User: The target is ribosomal-protein-alanine N-acetyltransferase from Bacteroidota.

Target sequence: MKREIPSIQTERLLLREVVGADIQNIYAGLSNPLVTEFYGVSYDSLEATKEQMAWYENAQQVWWAICSADGETFLGAGGLNDLSLTNKKAEIGLWLLPDFWGQGIMTTVMPLICSYGFDELGLHRIEGFVDSANQNCRKAMAKLDFEHEGTMKDCEIKNGRYISVDIYAKLSNATDVRMATALV

Starting minibinder sequence: GELTEEENAVLAVKNVGLAEAAEAEGDDELGHKYSRQTVATLKKMDPENPTAIAVKERLREVLSKLNKSRIP

In silico complex, binder last:
């Protein structure tokens, strides 16, 4: 059963659950070559975008629509996916419409999502995957205190070219697994 | 013409199975093709149909493996 995804309200932003009505905005973003160059999927029609909407409905995905504080403007989407409560880990991802790049939104949203994962979901590890050619994202990950763990060289073919993927991770400071295991 | 509820149910089961097989073989393009066909078929079905519910659960598992997020 899908868990309820609470909204996260800040002074500048509202993160709210992705809903079916978001499909037009999601299509606008994930059909835009500037957005999809470094993102993992793309869609060439509104009909194909229904696959992405189904992906958001999966219980292993905890994703938000990223909106202006009043909720009136859709800026992008982001969240935690491939959630494993057994291994206390998830992958973090996001994308923003190009009009909203360069405004510190990623560096505001990423910590909010990480705090939710660590504090509310009890995760220990949040990992992120970055196209190695995306130098701006690599700089941002360092500022967000993600550790670079390695590079999977030539691990994917995209648009007829090999791409490499960097692996980043952020760990919680807790050692609860050792204490929980001792109590069993 | 239009398919019946039962014909759509058969098609949905077939398409999600093809998506699963394609994913298992690492054929991401084909996996996405059949996943999209499964979504389209499910939209034509009664969401309370037990077959639609079962197919939706299988589709969610396949999509978790096919749909890769990134930090762009």
């Amino acid at each position: 059963m899908k868990r309820e995804i609470p909204s996260i309200q800040t002074e500048r932003l509202l993160l709210r659950e992705v809903v079916g009505a978001d499909i037009q905005n999601i299509y606008a973003g994930l059909s835009n070559p500037l957005v999809t160059e470094f993102y993992g999927v793309s869609y060439d029609s509104l009909e194909a975008t229904k696959e992405q909407m189904a992906w958001y409905e999966n219980a292993q995905q905890v994703w938000w629509a990223i909106c202006s504080a009043d909720g009136e403007t859709f800026l992008g989407a982001g969240g935690l996916n491939d959630l494993s409560l057994t291994n206390k880990k998830a992958e973090i991802g996001l994308w923003l419409l190009p009009d909203f790049w360069g405004q510190g939104i990623m560096t505001t949203v990423m910590p909010l999502i990480c705090s939710y994962g660590f504090d509310e979901l009890g995760l220990h590890r949040i990992e992120g995957f970055v196209d190695s050619a995306n130098q701006n994202c690599r700089k941002a990950m360092a500022k967000l205190d993600f550790e670079h763990e390695g590079t999977m060289k030539d691990c994917e073919i995209k648009n007829g070219r090999y791409i490499s993927v960097d692996i980043y991770a952020k760990l919680s400071n807790a050692t609860d697994v050792r204490m929980a295991t001792a109590l069993v | 013409g239009e398919l019946t509820e039962e014909e759509n149910a058969v098609l949905a089961v077939k398409n999600v199975g093809l998506a699963e097989a394609a994913e298992a073989e690492g054929d991401d393009e084909l996996g996405h093709k059949y996943s999209r066909q499964t979504v389209a078929t499910l939209k034509k079905m009664d969401p309370e149909n037990p077959t639609a519910i079962a197919v939706k659960e299988r589709l969610r598992e396949v999509l978790s493996k096919l749909n890769k997020s990134r930090i762009p």

Reply: All structures and binding effects discussed here are computed predictions, not laboratory measurements.

User: The first step changes the binder's His32 to Arg in helix 2 and Leu59 to Phe in helix 3. What happens?

Reply: Computed binding goes down, so the starting design remains the baseline. Neither version can be placed reliably on the target, leaving no contacts to explain the drop.

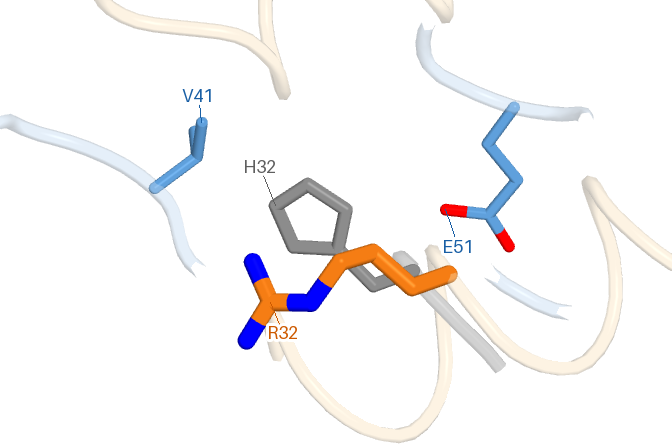
His32 to Arg near target Val41 and Glu51, with the old side chain gray, the new one orange and target residues blue. Dashes in these pictures mark polar contacts in a single prediction; the discussion ignores those that don't recur across predictions.

User: What about Ser69 to Ile with Arg70 to Trp, in the binder's C-terminal tail?

Reply: That pair is inferior by the score. Two polar side chains become bulky and hydrophobic, but the binding mode is still uncertain, and so is the cause.

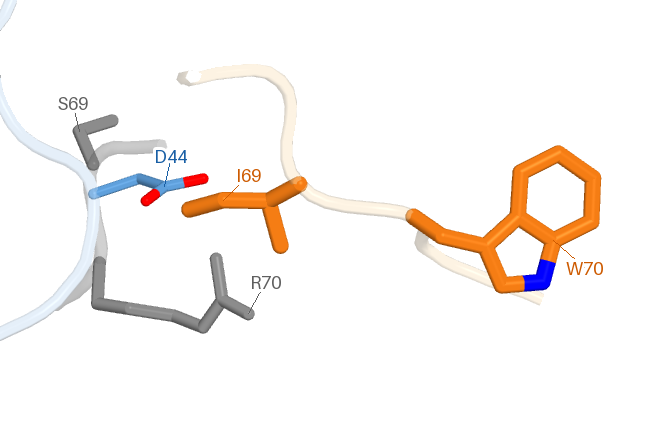
Ser69 to Ile and Arg70 to Trp near target Asp44, with the old binder overlaid on the new pose.

User: And Arg36 to Gln in helix 2, with Pro72 to Ala at the tail's tip?

Reply: This is expected to be a far stronger binder, and it becomes the baseline. A defined pose appears, with Gln36 against target Ala48 and Glu51. Ala72 rests on target Phe38 and Tyr39 and forms a backbone hydrogen bond with target Leu94. Replacing proline frees a backbone NH, which may help, though either mutation could account for the gain.

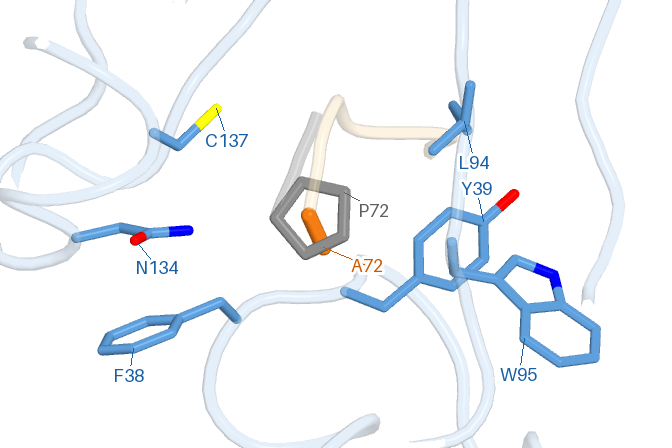
Pro72 to Ala beside target Phe38, Tyr39 and Leu94.

User: How does Asn67 to Tyr, early in the tail, fare?

Reply: Computed binding falls sharply. Asn67 touches target Val41 and Trp55 and hydrogen-bonds to Gln52. Tyrosine keeps those partners and adds a hydrogen bond to target Tyr39, so the contacts alone do not explain the loss.

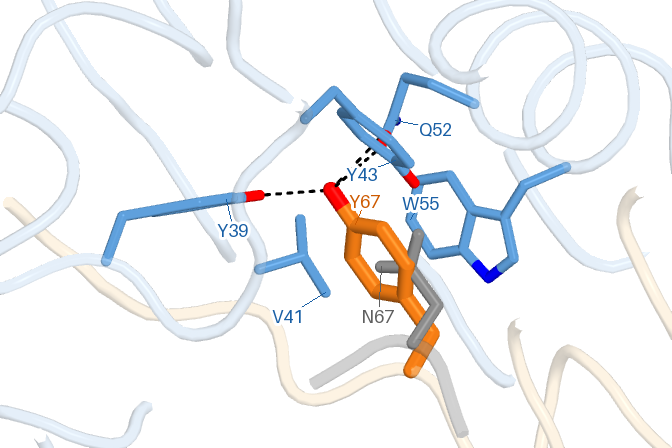
Asn67 to Tyr among target Tyr39, Val41, Gln52 and Trp55.

User: What comes of His32 to Lys together with Arg70 to Tyr?

Reply: The variant is far inferior by the score, and its placement becomes uncertain. In the baseline, His32 hydrogen-bonds to target Glu51, while Arg70 lies against target Tyr39 and Phe129 and forms a salt bridge with Glu156. Disturbing either site could be responsible.

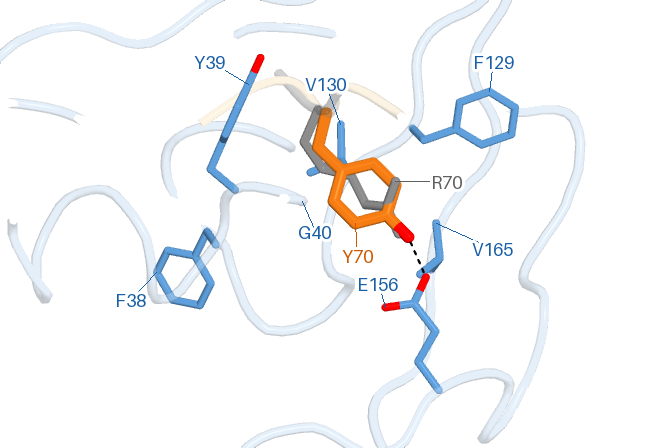
Arg70 to Tyr near target Tyr39, Phe129 and Glu156.

User: What does Gln36 to Gly do?

Reply: It gives a much weaker predicted binder with no dependable pose. Glycine removes the side chain that meets target Ala48 and Glu51, and its flexibility may also loosen helix 2.

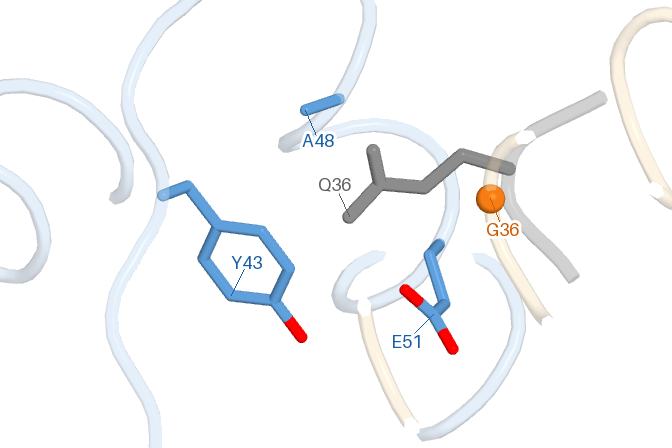
Gln36 to Gly facing target Tyr43, Ala48 and Glu51.

User: And a large residue there, Gln36 to Trp?

Reply: Computed binding again drops steeply, and the pose is unresolved. With glycine and tryptophan both disfavored, the patch at target Ala48 and Glu51 seems to suit a medium-sized polar side chain.

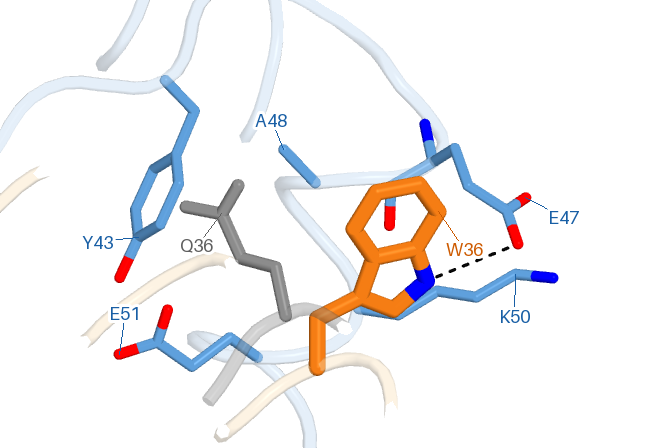
Gln36 to Trp near target Glu47, Ala48, Lys50 and Glu51.

User: Back in the tail, what about Lys68 to Ser?

Reply: By the score it is far inferior, with no settled placement. Lys68 only grazes target Gly40, Val41 and Glu156, but its positive charge near that glutamate may matter more than such light contact suggests.

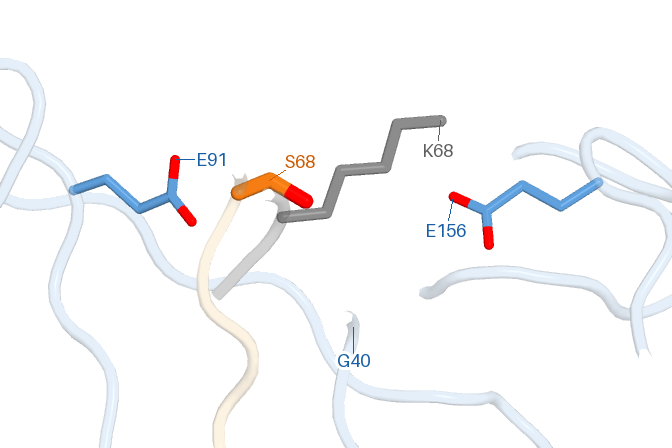
Lys68 to Ser with target Gly40, Glu91 and Glu156.

User: How does Ser64 to Trp, in helix 3, compare?

Reply: A much weaker binder is expected. Serine just brushes target Trp55 and Asp82, whereas tryptophan presses against Gln60 and Asp82 and hydrogen-bonds to the latter. Binder Asn67 loses contact with target Val41, so the added bulk may displace the tail.

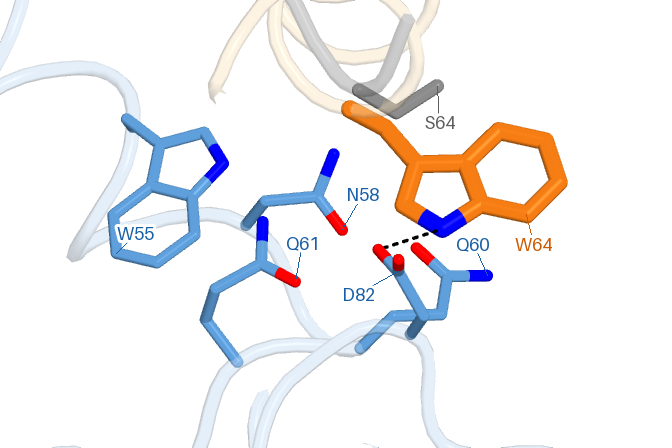
Ser64 to Trp beside target Trp55, Gln60 and Asp82.

User: The next step pairs Arg60 to Asn in helix 3 with Ile71 to Val in the tail. What is the result?

Reply: Computed binding goes up, and both mutations enter the baseline. Position 60 touches target Asn58 either way. Val71 stays in the target's hydrophobic pocket of Ile92, Met106, Met110, Cys137 and Met141 and keeps the backbone hydrogen bond to Phe129, though it no longer reaches Gly128 or Val130. Binder Lys68 settles onto target Gly40, while binder Asn67 leaves target Val41. Neither mutation can be credited alone.

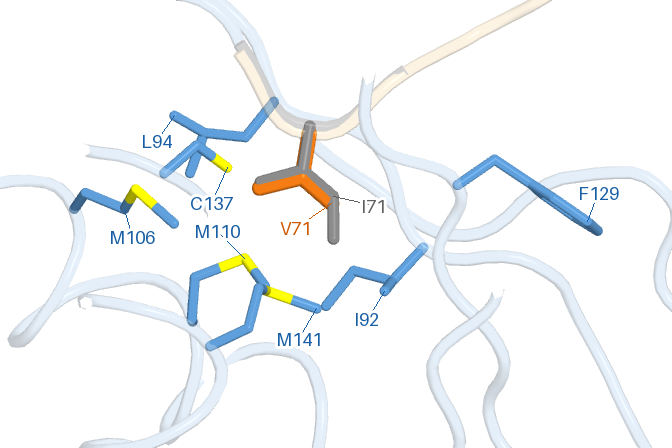
Ile71 to Val among target Ile92, Met106, Met110, Cys137 and Met141.

User: What if the mutation is Arg70 to Tyr by itself?

Reply: It is inferior to the new baseline by the score. Tyrosine keeps the backbone bond to target Leu94 and the packing with Tyr39 and Phe129, adding Gly40 and Val165. Binder Ser69 also shifts from target Tyr39 to Trp55. The salt bridge to target Glu156 becomes a hydrogen bond, suggesting that charge is worth more here than extra packing.

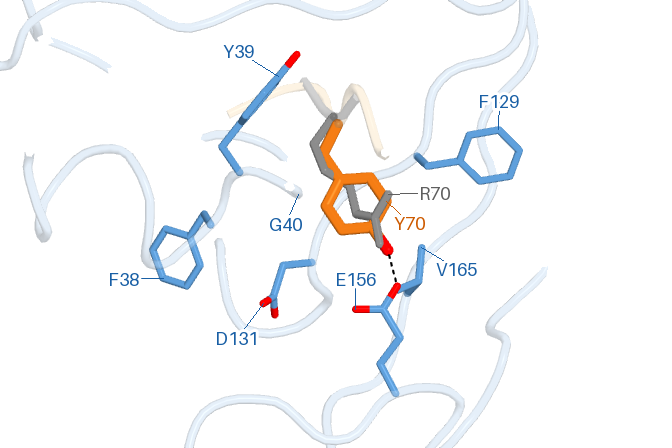
Arg70 to Tyr with target Tyr39, Phe129, Glu156 and Val165.

User: And Ser69 to Ala?

Reply: This one is superior by the score and is carried forward. Serine touches target Tyr39 and Trp63 and hydrogen-bonds to Asn81 and Glu91. Alanine gives up those bonds and nestles against target Trp55 and Trp63. A methyl group may suit these aromatic neighbors better than a hydroxyl that must shed water.

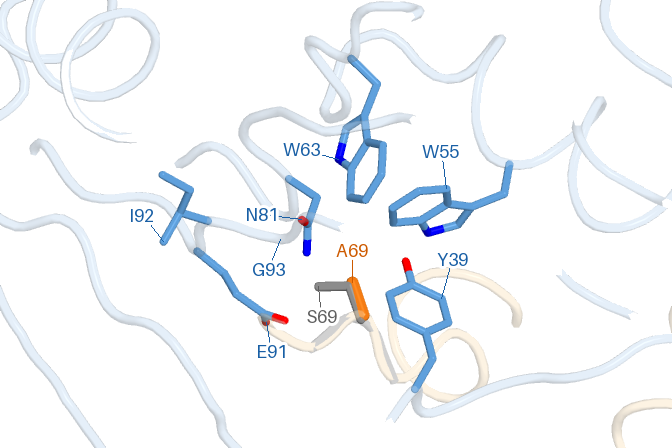
Ser69 to Ala near target Trp55, Trp63, Asn81 and Glu91.

User: What happens with Asn67 to Phe?

Reply: Computed binding goes down a long way. Asn67 now touches only target Trp55, and phenylalanine adds Val41, Glu51 and Gln52. Binder Gln36 and Leu63 gain contacts with target Glu51 and Ala54 respectively, but binder Lys68 loses target Gly40. Given the similar result with tyrosine, an aromatic ring here may strain the tail's fit.

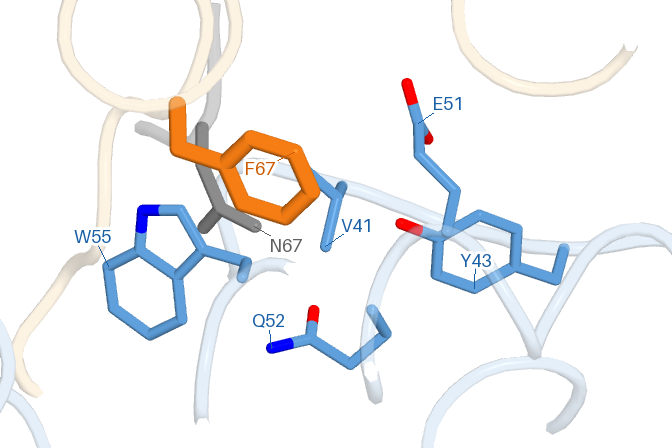
Asn67 to Phe among target Val41, Glu51, Gln52 and Trp55.

User: How about Ser64 to Asp with Arg70 to Met?

Reply: The pair is expected to bind far more weakly, and no reliable pose emerges. Methionine cannot form arginine's salt bridge with target Glu156, and aspartate would bring negative charge near target Asp82. Either could contribute.

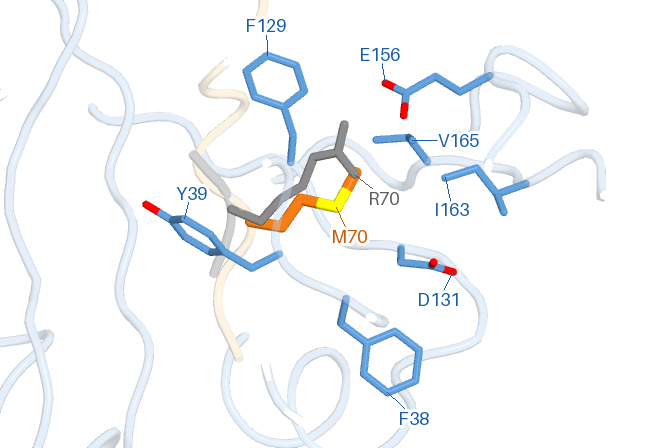
Arg70 to Met near target Tyr39, Phe129 and Glu156.

User: And Arg70 to Lys with Val71 to Trp?

Reply: That combination is far inferior by the score, with its placement in doubt. Tryptophan may overfill valine's pocket, while lysine keeps the charge but lacks arginine's flat, branched end. This step cannot separate the two effects.

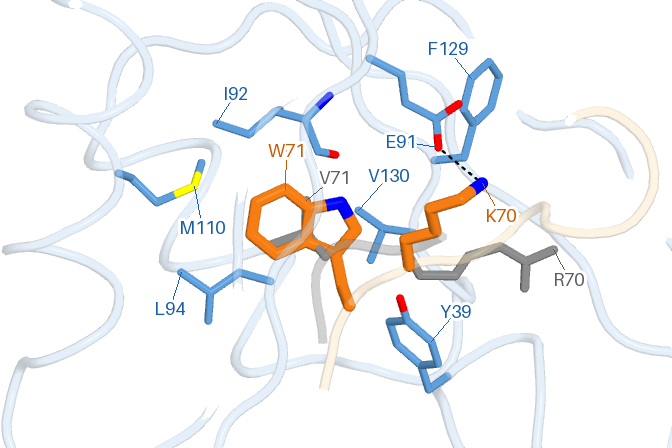
Arg70 to Lys and Val71 to Trp with target Tyr39, Ile92, Met110 and Phe129.

User: What about Gly17 to Glu in helix 1, with Val71 to Ile?

Reply: Computed binding is essentially unchanged, so the baseline stays. Position 17 makes no lasting contact with the target in either form. Isoleucine regains target Gly128 and Val130, and the pocket appears to accept either branched residue.

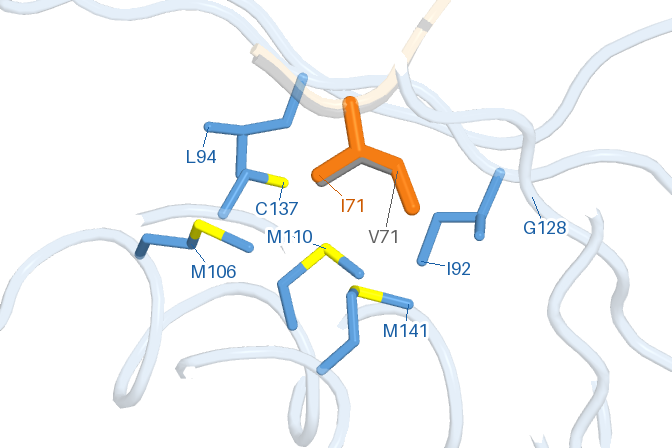
Val71 to Ile among target Ile92, Met106, Gly128 and Met141.

User: Which design comes out best overall?

Reply: The one carrying Arg36 to Gln, Arg60 to Asn, Ser69 to Ala, Ile71 to Val and Pro72 to Ala. It is expected to be a far stronger binder than the start, and its interface is predicted with confidence.

Its sequence: GELTEEENAVLAVKNVGLAEAAEAEGDDELGHKYSQQTVATLKKMDPENPTAIAVKERLNEVLSKLNKARVA

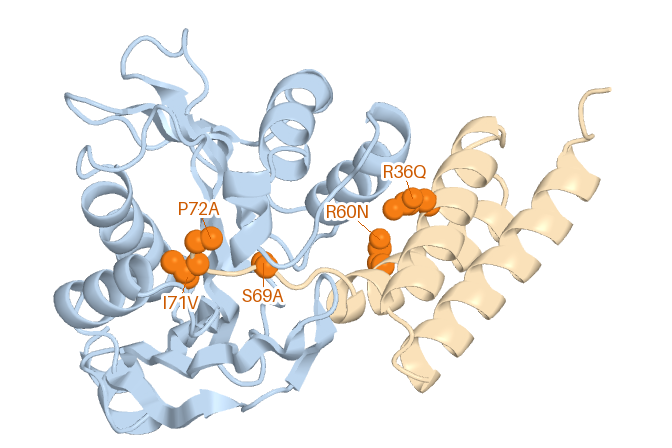
The whole final complex, with the target pale blue, the binder pale orange and side chains that differ from the start as orange spheres.

User: So what does this target want from a binder?

Reply: The predictions favor a tail anchored by backbone hydrogen bonds: binder Lys68 to target Gly40, binder Arg70 and Ala72 to target Leu94, and binder Val71 to target Phe129. Along that tail, they favor positive side chains at 68 and 70, both paired with target Glu156, a small nonpolar one at 69 against the target's tryptophans, and valine or isoleucine at 71 in the hydrophobic pocket. Alanine fits at 72, though its benefit is never isolated.

The helices supply a second surface, where binder His32, Ser35, Gln36 and Leu63 gather around target Glu51, and binder Lys56 forms a salt bridge with target Glu57. Glutamine is the best residue tried at 36.

The predictions disfavor glycine or tryptophan at binder position 36, aromatic bulk at 64 or 67, and loss of charge at 68 or 70. Several larger side chains add contacts yet lower computed binding, so fit and charge appear to matter more here than added bulk.